# Changing a minibinder against the phage gp6-like head-tail connector protein

The target is a bacterial phage gp6-like head-tail connector protein.

Target sequence: MVKTATHITEVVEDDLLEKWIKTGRRHAEAFQKRAYITQVLELSLDTWPSMPFEIPRPPLQQVDSIKYYDVDDVEYTLDLNTIIQVDTASDPGRIGLKNLQTLPTTTLRSMAAVKIRFTAGYGSAETDIPEDVQDAIMLYVTWRNENRAAEDSLPEHVKNLLRPNRV

Starting binder sequence: MKSKEEKRKERMKKARKELKIFLRLVQKKLKEEGLSEEKRERLKKLKRELFALLYGEVPDPDEEYDDDQ

Here is the predicted structure of the unmutated complex.
């Protein structure tokens, strides 16, 4: 159709394609509860979690630091290498105590008292994103091209492709 | 009556065909005269994104891709 040809040219000239790829990736990440491109994230907890503890937004690459705060807001850095065992093989990744280790007995402040900084993602490049996610983004982009007035969300046929690896 | 798997494969085939058309248009736009450096860099990034989606590869920056395959 003539409309289809004009539509496709407009997609490139109006930067719609760039926007749809970016938003499609963002929507897929949110739906699967994962991190795709390598990124540093910080989890803020009110107290020490039960161990072993699942780190959100897999795949986990590493734990960068764990900091905790006492009742006077004094910041401490946990000695990760001595105290924490990291499991990056599971999905989600996990942290636990190394053998015979215990968490600090410091009296924690009431809120945001433990901060876990971690690196997650499949890799630094777009090519590191799994093929099923790439397929989902392609389906989203073509759906948006056909449904320009639609609400900016994931349609069911895209969600169905993402569900098997959803956290 | 088509199975869920057959419907999925058909959607993927259509989507790949359409994205190859998008890639060809991006490559054509990169050859246009008067393209600002900002727009050129955005289009190069878009070409890279499309290659990742379609092929899982990083394109040669100056290579023109034939999408007849």
């Amino acid at each position: 159709m003539v409309k289809t040809a004009t539509h496709i040219t407009e997609v490139v000239e109006d930067d719609l394609l760039e926007k749809w790829i970016k938003t499609g990736r963002r929507h897929a990440e949110a739906f699967q509860k994962r991190a795709y491109i390598t990124q540093v994230l910080e989890l803020s907890l009110d107290t020490w979690p039960s161990m072993p503890f699942e780190i959100p937004r897999p795949p986990l690459q590493q734990v960068d630091s764990i900091k905790y705060y006492d009742v006077d807001d004094v910041e401490y850095t946990l000695d990760l290498n001595t105290i924490i065992q990291v499991d990056t093989a599971s999905d989600p990744g996990r942290i636990g105590l190394k053998n015979l280790q215990t968490l600090p007995t410091t009296t924690l402040r009431s809120m945001a008292a433990v901060k876990i900084r971690f690196t997650a993602g499949y890799g630094s490049a777009e090519t590191d994103i799994p093929e099923d996610v790439q397929d989902a983004i392609m389906l989203y982009v073509t759906w948006r091209n056909e449904n320009r007035a639609a609400e900016d969300s994931l349609p069911e046929h895209v969600k169905n492709l993402l569900r098997p690896n959803r956290v | 009556m088509k199975s869920k798997e057959e419907k999925r494969k058909e959607r993927m085939k259509k989507a790949r065909k359409e994205l190859k058309i998008f890639l060809r248009l991006v490559q054509k736009k990169l050859k246009e005269e008067g393209l600002s450096e900002e727009k050129r860099e955005r289009l190069k990034k878009l070409k890279r994104e499309l290659f990742a989606l379609l092929y899982g590869e990083v394109p040669d920056p100056d290579e023109e891709y034939d999408d007849d395959q």

All structures and binding effects described here come from computational prediction, and none has been measured.

## L25R

Changing binder L25 to arginine is computed to be favorable. In the starting design, this leucine on helix 1 rests against target I8 and V12. Arginine trades those nonpolar contacts for a salt bridge to target D14, and binder K29, a helical turn away, also pairs with D14. Binder F22 loses its contact with target I8.

Pairing charges with this acidic stretch of the target appears to be worth more than the packing given up. The mutant becomes the reference, the best design so far, on which the next changes are made and judged.

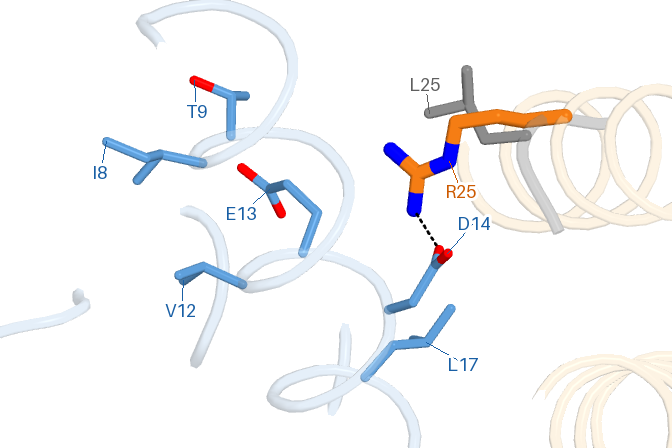
L25R near target I8, V12 and D14, with the old side chain in gray, the new one in orange and target residues in blue. These views use one predicted model apiece and draw its polar contacts as dashes; the description keeps to bonds found in a majority of the models.

## R8K/L46M

The R8K/L46M mutant scores below the reference. Both positions keep their partners: binder residue 8, on helix 1, lies against target L161, and residue 46, on helix 2, against target D14, L17 and E18. Elsewhere, binder R25 loses its salt bridge to target D14. That loss may matter, as may the cost of ordering a flexible methionine, but the two changes cannot be separated. Neither is kept.

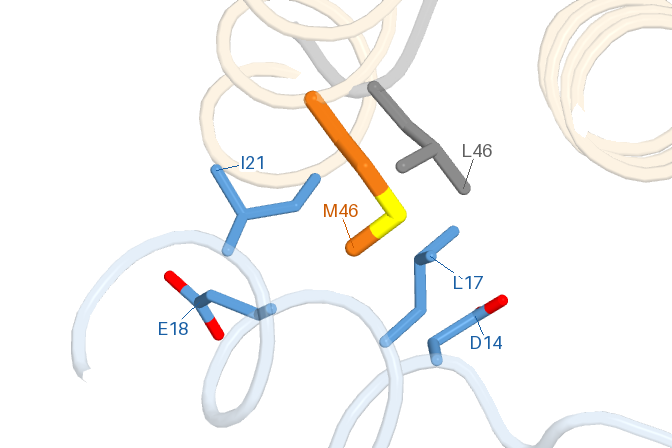
L46M beside target D14, L17, E18 and I21.

## V26P

V26P is predicted to be severely damaging. Binder V26 only grazes target D14, yet the mutant cannot be placed reliably on the target. The likely cause lies in the backbone: proline lacks the amide hydrogen needed for helical hydrogen bonding, so it could distort helix 1 near binder F22, R25 and K29. Valine stays.

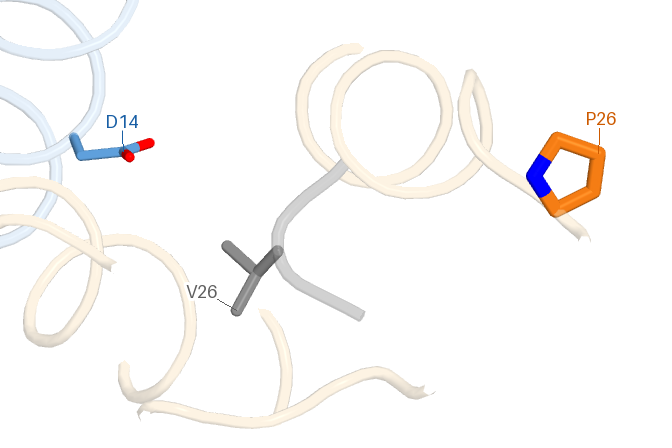
V26P near target D14, with the mutant laid onto the reference pose.

## L53F

With L53F, the design is a much poorer predicted binder. Binder L53, on helix 2, fits against target I21, Q134 and I137, and phenylalanine reaches the same residues. However, binder R16 loses its salt bridge to target D135, and binder K45 comes close to the similarly charged target R25. The larger, rigid ring may fit only by disturbing how the helices sit. The change is discarded.

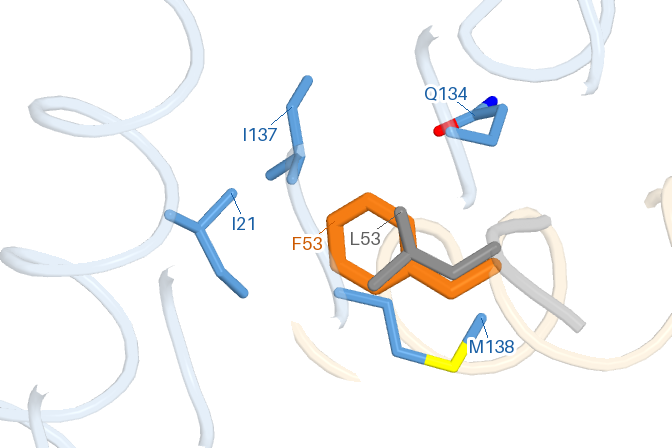
L53F among target I21, Q134, I137 and M138.

## L43I

L43I is computed to be unfavorable. Binder L43, on helix 2, makes marginal contact with target D14, while isoleucine has no lasting target contact. Binder F22 gains a contact with target N145. These differences do not explain the result, although isoleucine branches close to the backbone and may suit the helix less well. The reference keeps leucine.

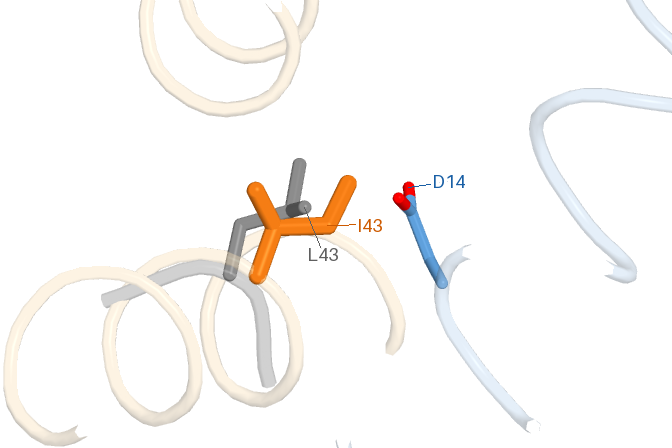
L43I next to target D14.

## E49D/A52T/P61E

Together, E49D/A52T/P61E are predicted to be advantageous. On helix 2, binder E49 contacts target I21 and forms a salt bridge with target R25, but also presses against the negatively charged target E126. The shorter aspartate keeps the I21 contact and gives up both the bridge and the packing against E126, though its charge remains nearby. Binder T52 meets target E126 and T127, as alanine does, and loop residue 61 has no persistent target contact in either form.

Less crowding of like charges or a fuller fit from threonine could help, but no change can be credited individually. All three enter the reference.

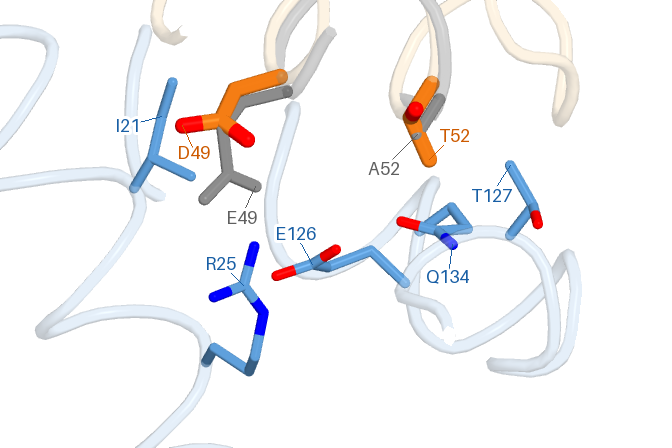
E49D and A52T with target I21, R25, E126, T127 and Q134.

## M12K

The M12K mutant scores far below the reference. Binder M12, on helix 1, lies across target D135, M138 and L139, and with lysine there, no dependable binding arrangement emerges. Although D135 might look like a partner for a positive charge, the rest of the patch is hydrophobic, and burying a charge against it is probably costly. Methionine is retained.

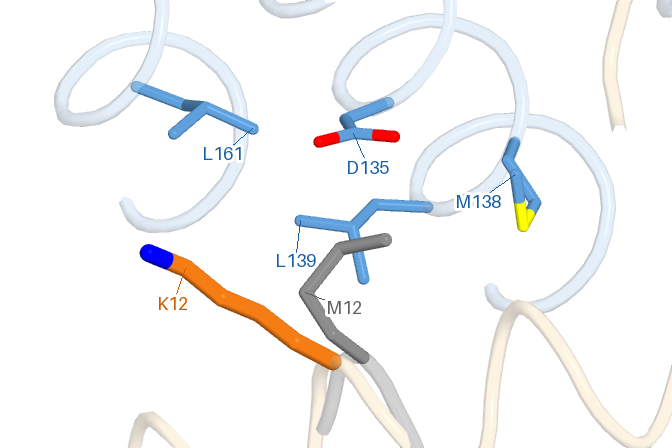
M12K superimposed on the reference pose, near target D135, M138, L139 and L161.

## F22M/R25L/L46F

F22M/R25L/L46F is predicted to be strongly deleterious. In the reference, binder F22 and L46 both meet target L17, with L46 also reaching target D14 and E18. Binder R25 at this stage only brushes target E13. The mutant has no trustworthy placement, so its contacts are unknown. Reshaping two side chains around the same target leucine may spoil the fit, though losing the arginine could contribute too. None of the changes is kept.

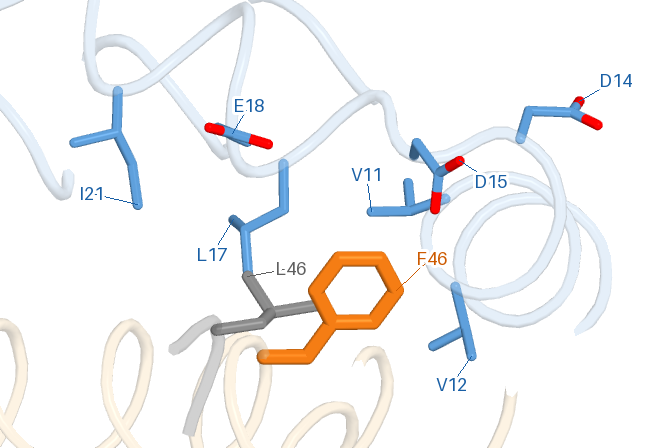
L46F with nearby target residues, including D14, L17, E18 and I21.

## R16E

R16E is predicted to be neutral. In the current reference, binder R16 on helix 1 leans against target M138, and glutamate does the same. Both side chains have a nonpolar stem that could supply this contact. Tolerance of a charge reversal suggests that the salt bridge to target D135 seen in the starting design contributes little. With no gain, the reference retains arginine.

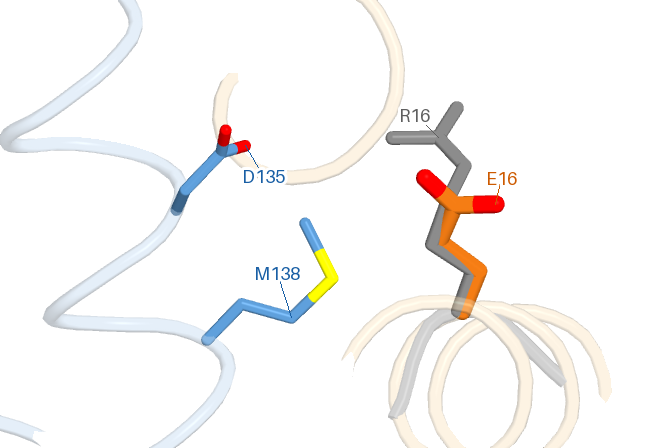
R16E alongside target D135 and M138.

## R11M/V26Y/L46A

The combination R11M/V26Y/L46A is computed to be highly unfavorable. On helix 1, binder M11 preserves the arginine's contact with target H157, and Y26 meets target D14 more fully than valine. On helix 2, alanine at 46 loses target L17 and scarcely reaches target D14 and E18.

The effects spread. Binder K14, A15 and E18 lose contacts with target E146, M138 and T142, respectively, while binder L19 gains target T142 and binder K45 bridges to target E18. A gap left by L46A is a plausible cause, but it is not tested alone. The mutant is dropped.

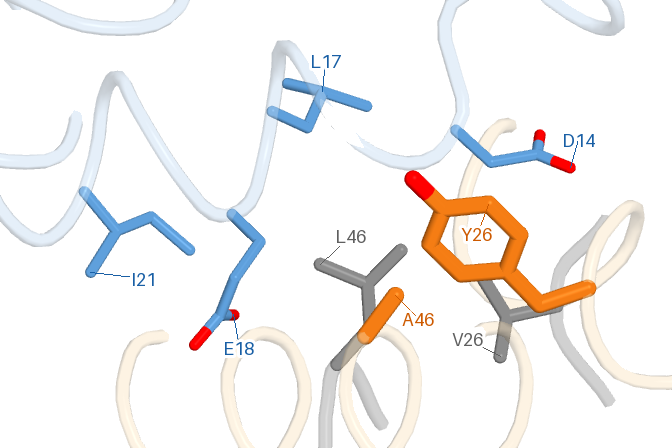
L46A and V26Y near target D14, L17, E18 and I21.

## R42A/L53Y

R42A/L53Y gives a far poorer predicted binder. Both positions lie on helix 2, where binder R42 forms salt bridges with target D15 and E18, and binder L53 sits against target I21, Q134 and I137. The mutant's position on the target is uncertain. Alanine cannot make those bridges, and tyrosine puts a ring where phenylalanine already fares badly, so either change could be harmful. Both are rejected.

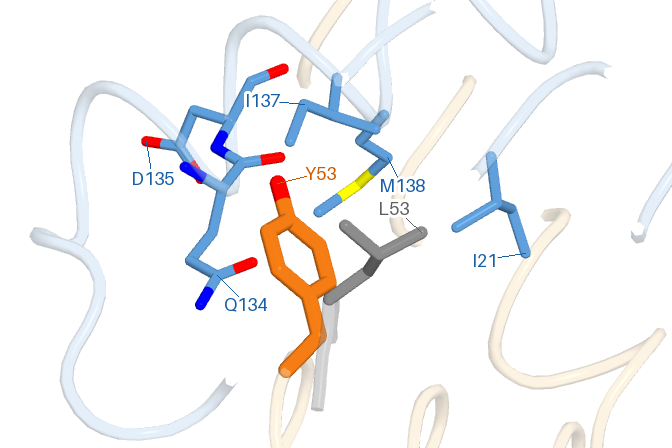
L53Y overlaid on the reference pose, with target I21, Q134, I137 and M138.

## L43Q

L43Q scores far below the reference. Binder L43 has only a glancing contact with target D14, yet glutamine leaves no convincing model of the complex. Taken with L43I, this suggests that leucine's shape and hydrophobicity support the binder's own fold, perhaps where its helices meet. Leucine again stays.

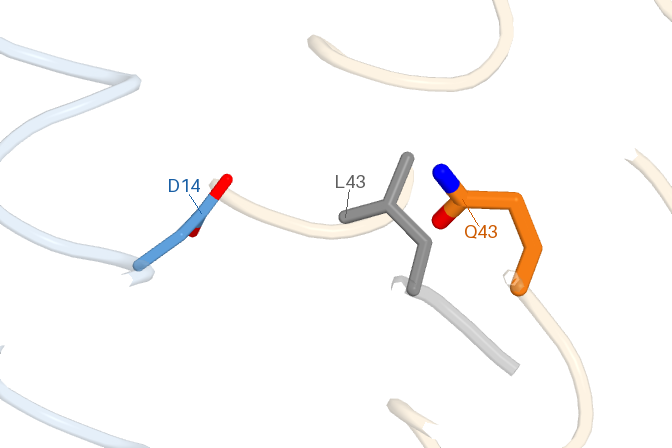
L43Q placed on the reference pose beside target D14.

## A15L/L46N

The pair A15L/L46N is predicted to be very damaging. Binder A15, on helix 1, sits against target M138 and T142, while binder L46 covers target D14, L17 and E18. No reliable bound structure is obtained for the mutant. Leucine may be too large for the space alanine occupies, and asparagine would bring a polar amide to target L17. Their shares of the loss are unknown, and neither is carried forward.

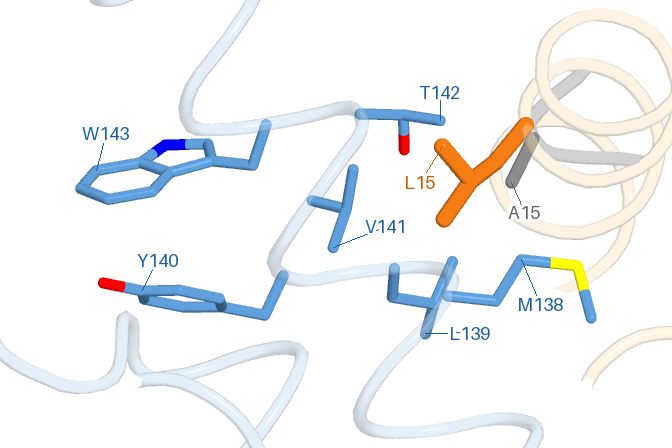
A15L laid onto the reference pose, facing the target segment from M138 to W143.

## E18L/L19F

E18L/L19F is predicted to be beneficial. On helix 1, binder E18 contacts target T142 but lies near the like charge of target E146. Leucine removes that repulsion, keeps T142 and adds target N145. Next door, phenylalanine at 19 keeps the leucine's contact with target M138 and extends to V141.

Binder F22 also gains target V11 and V12, and binder R25 forms a hydrogen bond to the backbone of target V12. In exchange, binder M12 and R16 lose target M138, and binder D49 loses target I21. Charge relief and broader hydrophobic contact plausibly outweigh these losses, though the gain belongs to the pair. This mutant is the new reference.

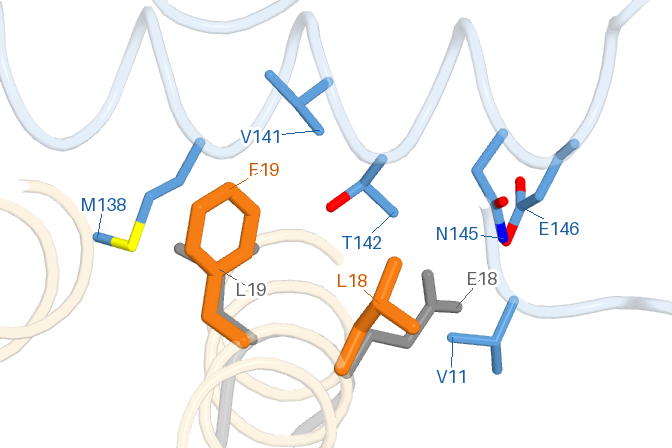
E18L and L19F with target M138, V141, T142, N145 and E146.

## E57Y

E57Y is predicted to be tolerated, scoring about level with the reference. Binder residue 57 lies in the loop after helix 2 and only skims target T127, whether it is glutamate or tyrosine. The ring finds no additional partner, which probably explains why it adds nothing. Glutamate remains.

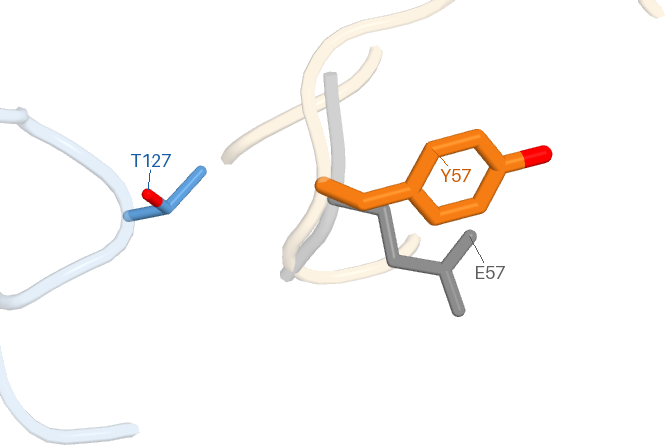
E57Y close to target T127.

## M12A/L46I/V58P

M12A/L46I/V58P is computed to be strongly unfavorable. In the reference, binder M12 contacts target D135 and L139, binder L46 contacts target D14, L17 and E18, and loop residue V58 lightly meets target T127. None of the replacements holds a stable target contact. The binder shifts, separating its A15 from target M138 and its F22 from target V11 and V12. Altering a contact on each helix at once may unseat it, though the proline could also play a part. The reference stands.

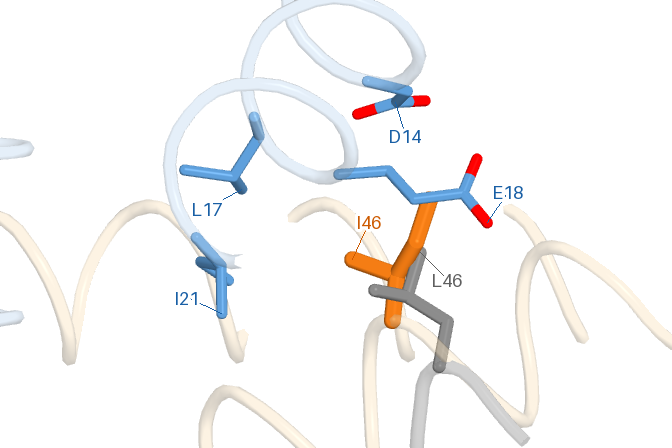
L46I with target D14, L17, E18 and I21.

## F22R

F22R makes a poorer predicted binder. The ring of binder F22, on helix 1, lies against target V11, V12 and L17. Arginine keeps L17 and forms a salt bridge with target D14, but leaves both valines. Binder R25 meanwhile loses its interactions with target V12, E13 and D14.

Binder K29 gains a salt bridge and a backbone hydrogen bond with target E10, and binder M12 regains target M138, without making up the difference. The new arginine seems to displace an existing partner of D14 while sacrificing hydrophobic contact. Phenylalanine is kept.

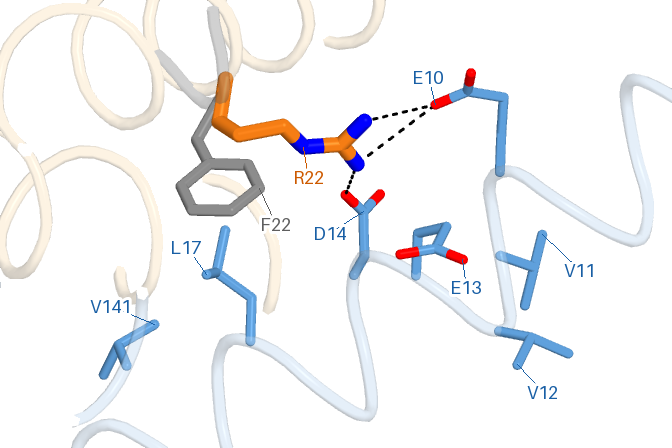
F22R among target E10, V11, V12, E13, D14 and L17.

## K29Y/R42W/L54K

K29Y/R42W/L54K is predicted to be severely deleterious. Binder K29, on helix 1, pairs with target D14. On helix 2, binder R42 pairs with target D15 and E18, and L54 just reaches target M138. The mutant cannot be positioned with any certainty. It removes two positive charges facing an acidic patch and adds one near a hydrophobic residue, any of which could contribute. All three changes are discarded.

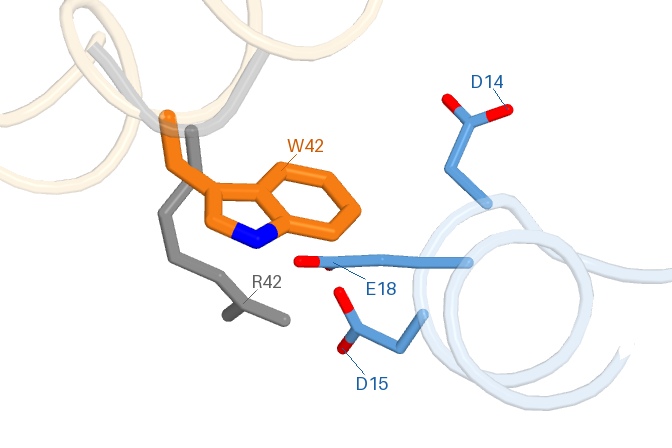
R42W superimposed on the reference pose, beside target D14, D15 and E18.

## R11K/M12V/L46F

The R11K/M12V/L46F mutant scores below the reference. Where binder R11 rests on target H157, lysine makes only faint contact with H157 and L139. Binder V12 retains target D135 and L139, and binder F46 retains target D14, L17 and E18.

Around them, binder A15, R16 and F19 gain target L139, M138 and I21, respectively, while binder L18, R25 and L50 lose packing against target N145, E13 and L17. The ring at 46 may crowd binder L50 away from L17, but these mixed shifts identify no single cause. The reference is unchanged.

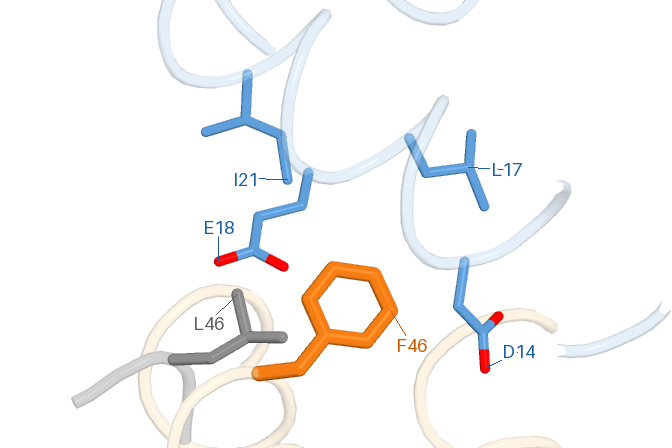
L46F against target D14, L17, E18 and I21.

## The final design: E18L/L19F/L25R/E49D/A52T/P61E

The best design overall combines L25R, E49D/A52T/P61E and E18L/L19F. It is a far better predicted binder than the starting design, and its interface is modelled with confidence.

Final binder sequence: MKSKEEKRKERMKKARKLFKIFLRRVQKKLKEEGLSEEKRERLKKLKRDLFTLLYGEVPDEDEEYDDDQ

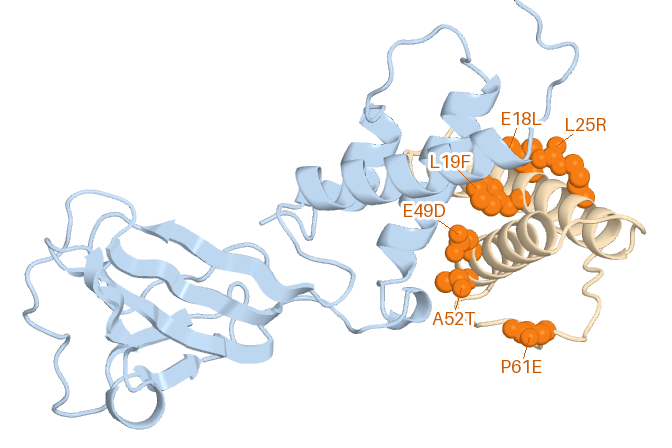
The whole final complex, with the target in pale blue, the binder in pale orange and side chains that differ from the start as orange spheres.

## What this target wants from a binder

The predictions favor a nonpolar face on helix 1 against the target helix running through M138, L139, V141 and T142. That means methionine at binder position 12, probably a small residue at 15, and the leucine and phenylalanine pair at 18 and 19. Lysine at 12 is strongly disfavored.

Around target L17, the favored binder residues are hydrophobic F22, L46 and L50. Every mutant that replaces L46 scores lower, although each carries other changes too. Binder position 53, facing target I21, Q134 and I137, favors leucine over an aromatic ring.

The acidic target patch of D14, D15 and E18 is best matched in these models by positive side chains at binder positions 25, 29 and 42, with the most direct evidence for R25. Binder D49 and T52, near target E126, are supported only as a group with E61. Positions 16 and 57 tolerate the replacements tried.

The predictions also argue against trading the ring at binder position 22 for another positive charge, placing proline within helix 1, or replacing binder L43, which seems to matter despite having little contact with the target.